# Swapping side chains on a minibinder for a STAS domain protein

The target is a STAS domain-containing protein from Pirellulaceae.

Target sequence: MVNILRKREVTVIEFGNEYDSLDETNLGKTSQQLIEVAKHADPPLVIFDLTSTRYFGSYFIQFLIRTWKLVKKRNGRLVLVGLDDPCLSVLRRSKIDSLWERFATTDEAVANLLGEAS

Starting binder sequence: SEEEKEAKKAANEAEEERLFQREDKALKQIAKYERLIFEVRKKGKGGDRKLLEYYIRKREYYVDKLQLAIKGLIENDKQQ

Every structure, gain, loss and tie described here is computed rather than measured.

## E23F

Q: What does phenylalanine do in place of E23, on the binder's first helix?

A: The mutant ties in silico with the parent, the best design so far, and is set aside. E23 rests against the target's I65, while the ring also reaches I61 and Q62. Binder L27 loses contact with I61, which may offset the gain.

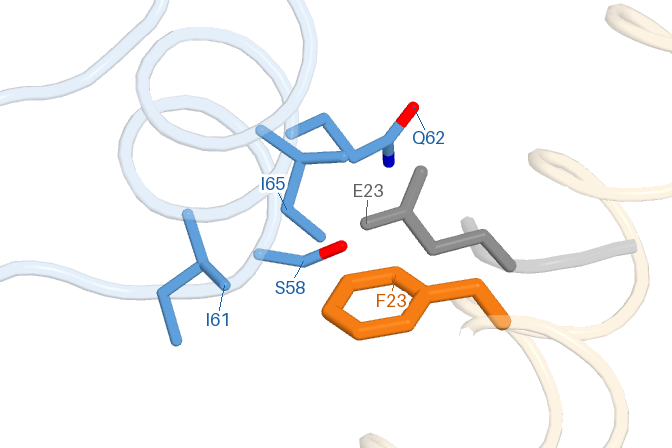
E23F, with the old side chain gray, the new one orange, and target S58, I61, Q62 and I65 blue. Each close-up shows one of several predicted models, with close polar atoms joined by dashes; the description keeps to bonds found in a majority of the models.

## F20T

Q: Can threonine stand in for the binder's F20?

A: It is predicted to bind far worse. F20 lies against target I65, R66 and K69, and its backbone hydrogen bonds to Q62. The mutant has no reliable placement, perhaps because small, polar threonine cannot cover that surface.

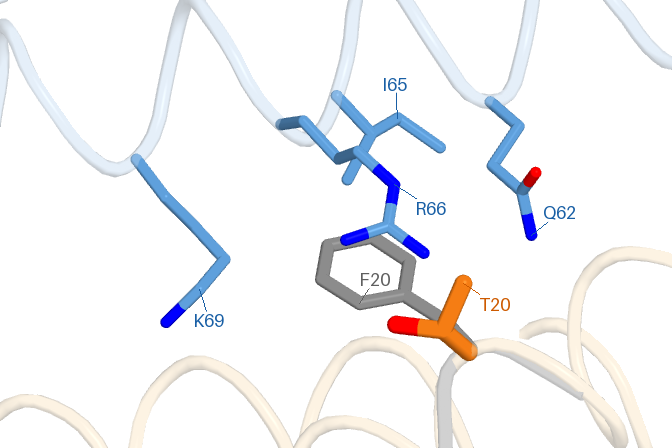
F20T laid onto the parent's pose, with target Q62, I65, R66 and K69.

## I30Q and Q67T

Q: What about I30Q on the first helix with Q67T on the second?

A: The pair underperforms in silico. Where I30 only grazes target S94, Q30 hydrogen bonds to it and meets R93. The shorter T67, however, loses Q67's hydrogen bonds to the target backbone at S94 and K95. That loss is a plausible cause, though neither swap is tested alone.

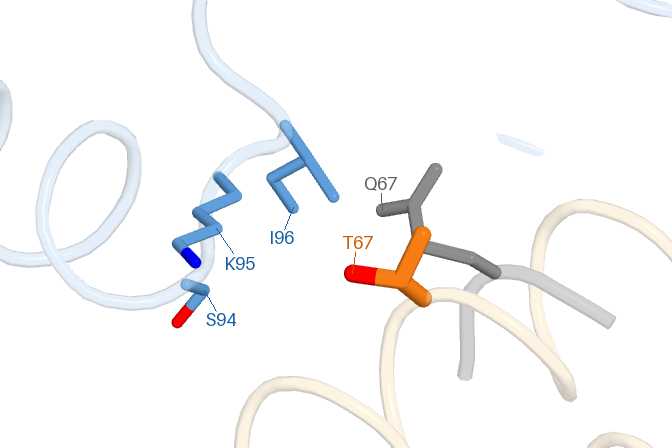
Q67T beside target S94, K95 and I96.

## F20L

Q: Does hydrophobic leucine suit binder position 20?

A: This mutant is far inferior by the score. With the ring that covers target I65, R66 and K69 gone, no convincing complex forms. Hydrophobicity alone seems insufficient in this parent.

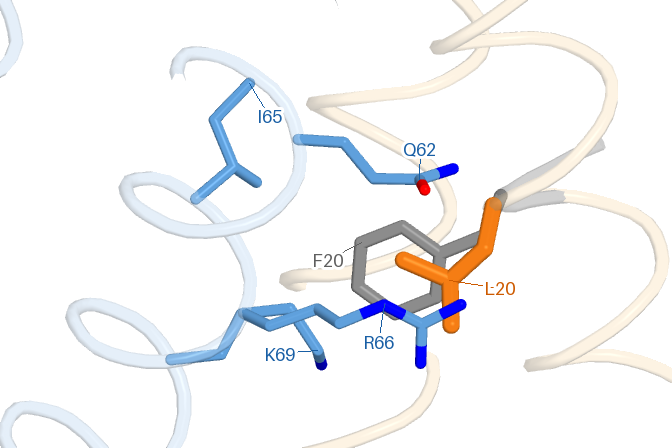
F20L laid onto the parent's pose, with target Q62, I65, R66 and K69.

## E17A and I30L

Q: How do two first-helix swaps, E17A and I30L, fare together?

A: The predicted effect is strongly negative. Alanine removes E17's salt bridge to target R66, and L30 loses isoleucine's light touch on target S94. Binder Q67's hydrogen bond to the S94 backbone also disappears. Either swap could be responsible.

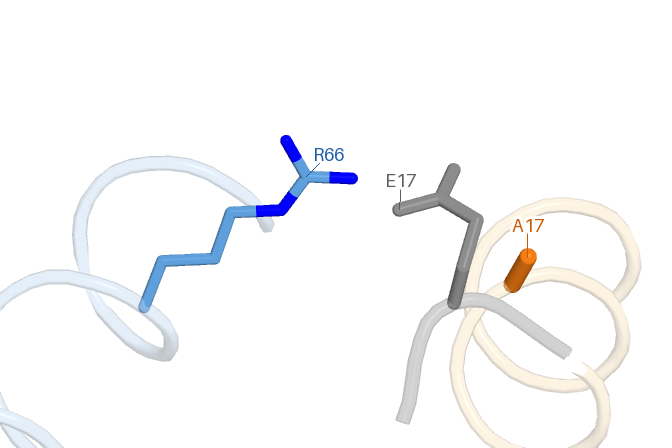
E17A beside target R66.

## F20G and D77Q

Q: What happens when F20G joins D77Q, near the end of the second helix?

A: The mutant underperforms badly in silico and cannot be placed with confidence. Glycine removes the side chain that covers target I65, R66 and K69, while neutral glutamine cannot reproduce D77's salt bridge to K69. Glycine may also loosen the helix.

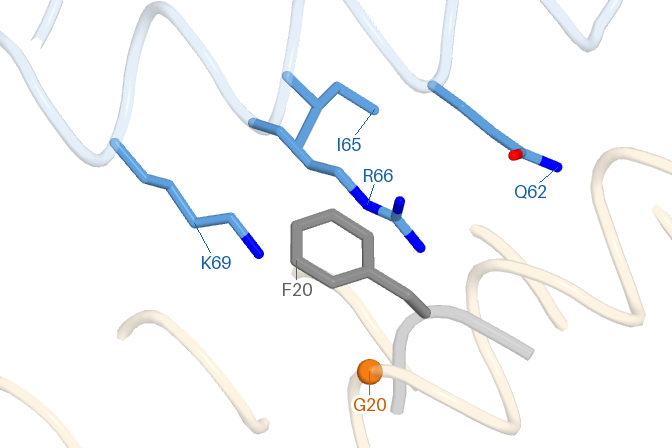
F20G with target Q62, I65, R66 and K69.

## I70V and L73Y

Q: What if the second helix takes a smaller residue, I70V, and a larger one, L73Y?

A: Predicted binding is about the same, so the parent stays. V70 keeps target L99 but lets go of I65, which Y73 picks up while staying against K69. The swaps may compensate for each other. Binder E17's salt bridge to target R66 also vanishes, suggesting it is dispensable.

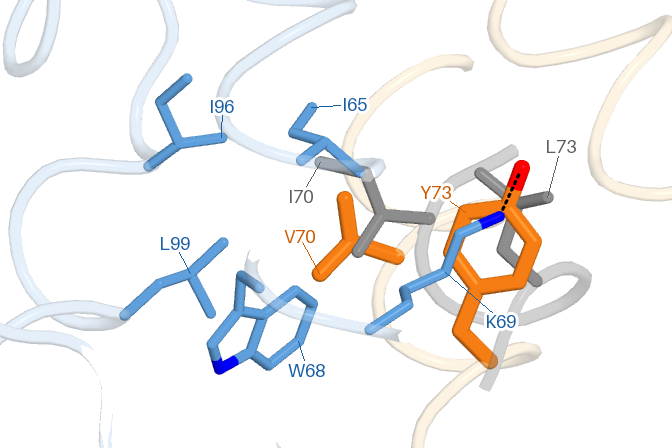
I70V and L73Y with target I65, W68, K69, I96 and L99.

## E60D

Q: Does shortening the second helix's E60 to aspartate matter?

A: The predicted effect is neutral, and the swap is not kept. E60 forms a salt bridge with target K95, whereas D60 has no lasting contact. That charge pair apparently adds little, as is common where water competes for the charges.

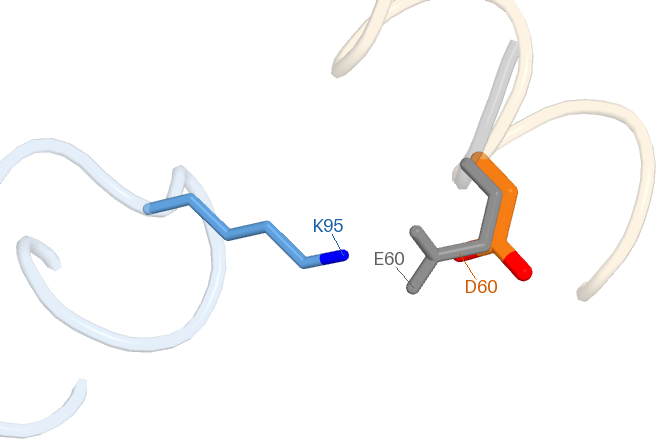
E60D beside target K95.

## E16F and D77W

Q: Can aromatics replace an acid on each helix, through E16F and D77W?

A: The mutant is predicted to bind far worse, and its position on the target is uncertain. Both original acids form salt bridges with target K69. Bulky, uncharged rings are probably a poor match for a target patch that also carries K72 and K73.

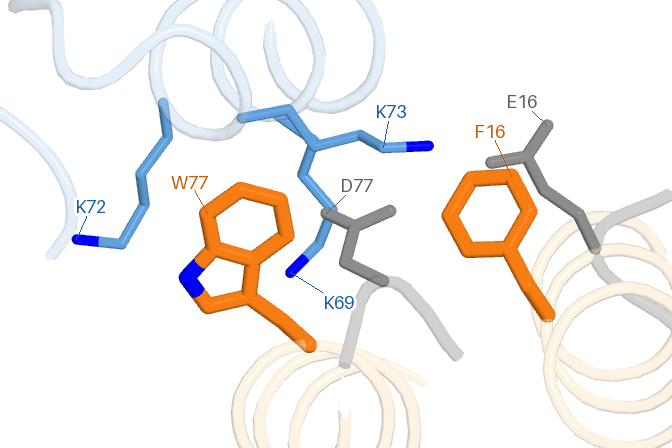
D77W and E16F with target K69, K72 and K73.

## R59H

Q: What does histidine do in place of R59, on the second helix?

A: It outperforms the parent in silico, and this mutant becomes the new parent. R59 holds a positive charge close to the target's positive R93. Histidine, shorter and mostly neutral, nestles against R93 instead, probably relieving repulsion. Elsewhere, binder E16 and D24 gain salt bridges to target K73 and R66, respectively.

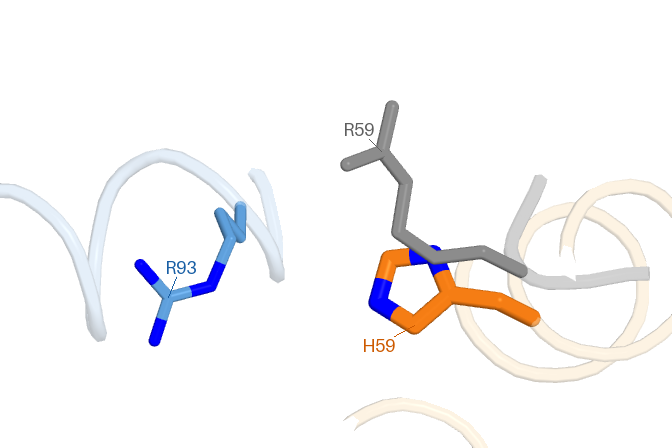
R59H beside target R93.

## E23R and K65E

Q: How does the new parent take a charge reversal on each helix, E23R and K65E?

A: The result is far inferior by the score, with no dependable bound arrangement. In the parent, E23 lies against target I65, and the binder's K65 has no stable partner. R23 might be repelled by nearby target R66, but K65E could also contribute.

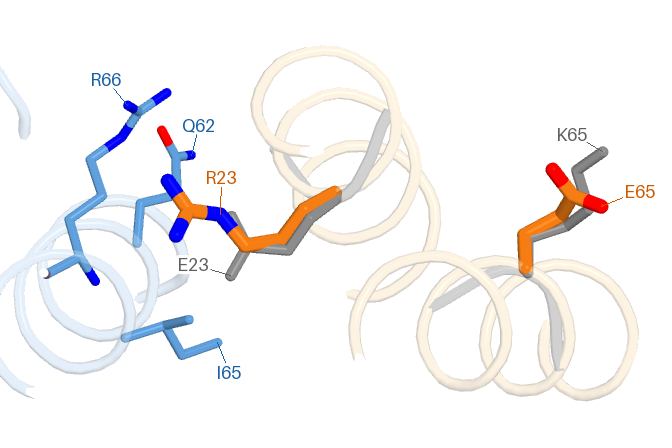
E23R and K65E laid onto the parent's pose, with target Q62, I65 and R66.

## K28S and L66M

Q: What follows from K28S on the first helix and L66M on the second?

A: The predicted effect is strongly negative. K28 brushes target S58 and Q62, S28 brushes only S58, and M66 sits against target I96 as leucine does. Binder D24 loses its salt bridge to target R66, but these modest changes do not clearly explain so large a drop.

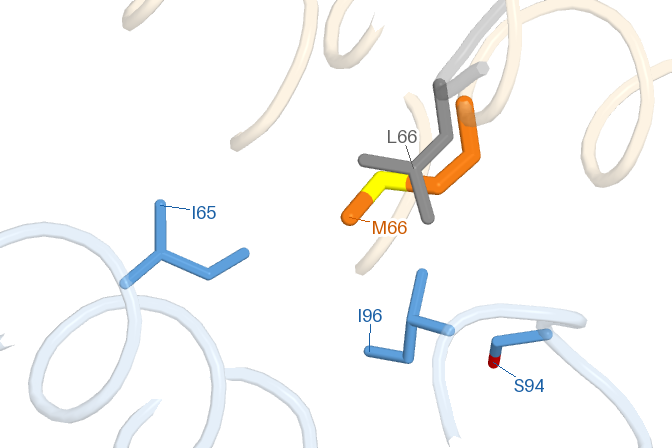
L66M with target I65, S94 and I96.

## F20L in the R59H parent

Q: Is leucine accepted at binder position 20 with H59 present?

A: It again underperforms by a wide margin in silico. F20 still spans target I65, R66 and K69 in this parent, and the mutant finds no trustworthy fit without the ring.

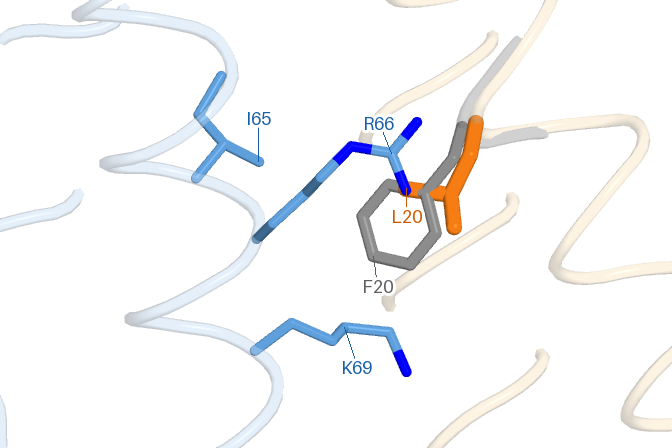
F20L laid onto the parent's pose, with target I65, R66 and K69.

## E23S and E34D

Q: What if two first-helix glutamates shrink, through E23S and E34D?

A: The mutant is predicted to bind far better and becomes the parent. S23 only skims target I65, where E23 rests against it, and D34 preserves E34's packing and salt bridge with target R93. Binder I70 gains contact with target I65 and W68, and binder L73 with W68, although E17's bridge to target R66 goes. Shorter side chains may let the second helix settle onto this hydrophobic patch, but neither swap can take sole credit.

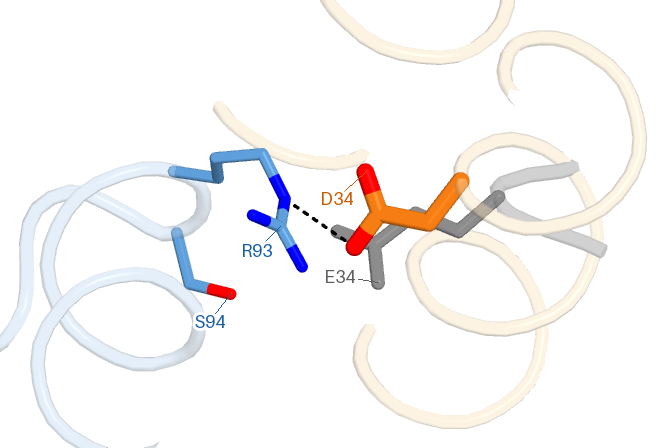
E34D beside target R93 and S94.

## E6A and F20L

Q: How does this parent respond to E6A, early in the first helix, together with F20L?

A: The two designs are about level by the score, so the parent stays. Neither E6 nor A6 engages the target. L20 keeps target R66 but gives up the ring's contacts with I65 and K69, while binder E17 regains its bridge to R66.

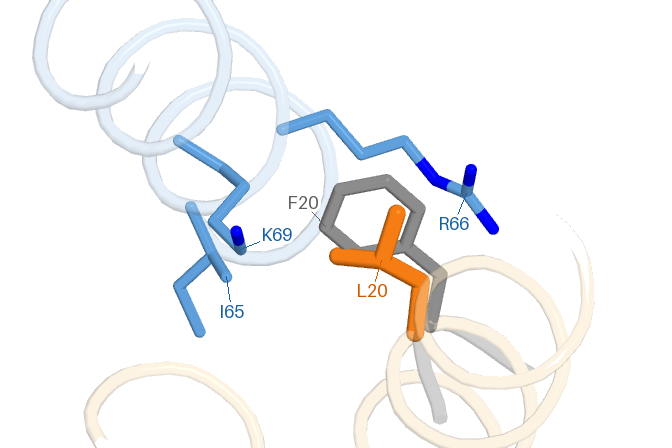
F20L with target I65, R66 and K69.

## F20L in the E23S, E34D, R59H parent

Q: What does F20L do here without E6A?

A: The predicted effect is again neutral, and the swap is not kept. L20 retains only target R66, as before, so the tolerance does not depend on E6A. Perhaps the second helix's improved packing makes the binder less reliant on the ring.

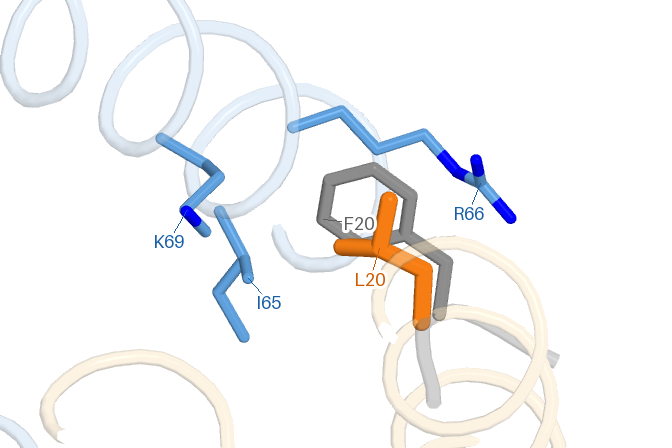
F20L beside target I65, R66 and K69.

## E6A

Q: And E6A by itself?

A: It matches the parent in silico and is left out. Neither glutamate nor alanine makes a lasting target contact here, so there seems little to gain or lose.

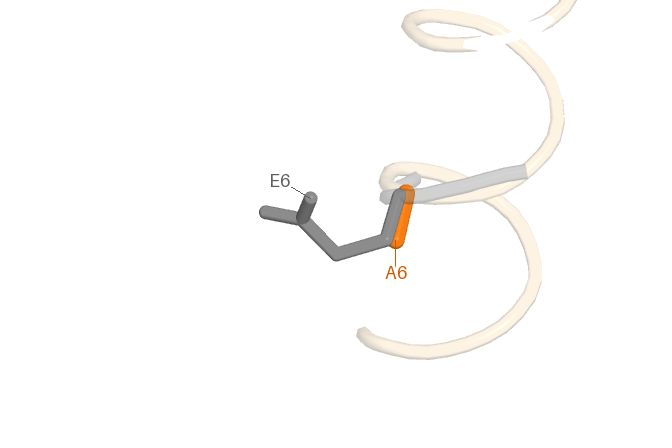
E6A, with no target residue close enough to draw.

## E13D

Q: Does trimming the first helix's E13 to aspartate change anything?

A: Predicted binding hardly moves, and the parent is retained. E13 has no regular partner, and D13 merely grazes target K73, probably too lightly to matter.

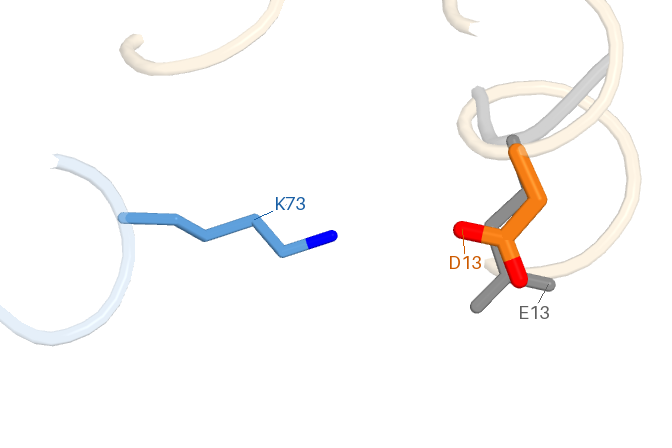
E13D beside target K73.

## L27S

Q: Can serine replace L27, midway along the first helix?

A: The mutant is far inferior by the score. L27 presses against target I61 and Q62, whereas S27 meets Y59 and hydrogen bonds to Q62. Binder D24, L66 and I70 also lose their packing against target Q62, I96 and W68, respectively. Leucine's hydrophobic bulk seems to help seat both helices.

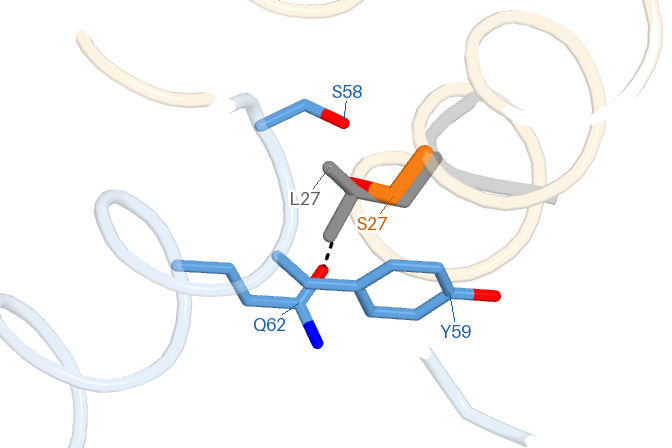
L27S, with the parent laid onto the new pose, beside target S58, Y59 and Q62.

## The design with E23S, E34D and R59H

The best design overall carries E23S, E34D and R59H. It is predicted to bind far better than the start, with a confidently modelled interface.

Final binder sequence: SEEEKEAKKAANEAEEERLFQRSDKALKQIAKYDRLIFEVRKKGKGGDRKLLEYYIRKHEYYVDKLQLAIKGLIENDKQQ

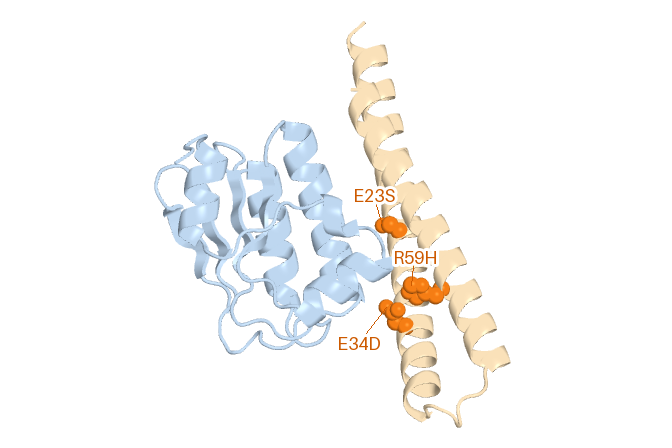
The whole final complex, with the target pale blue, the binder pale orange and the side chains that differ from the start as orange spheres.

## What this target wants

The predictions favor a hydrophobic center. On the binder's first helix, L27 covers target I61 and Q62, and F20 covers target I65, R66 and K69. Phenylalanine is the safer choice at position 20, since leucine is tolerated only once E23S and E34D are present. On the second helix, V63 meets target S94 and K95, while L66, I70, L73 and I74 together cover target I65, W68, I96 and L99.

Around that center, the predictions favor acids facing the target's positive charges. Binder E16 pairs with target K69 and K73, D24 with target R66, D34 with target R93, and D77 with target K72. Histidine suits binder position 59, and glutamine at 67 has the reach to hydrogen bond to the target backbone. A small serine at 23 is favored in combination with aspartate at 34.

The models argue against arginine facing target R93, small residues at binder positions 20 or 27, and replacing both E16 and D77 with aromatics. Extra contacts do not guarantee better predicted binding, and a swap's effect can change with the parent that carries it.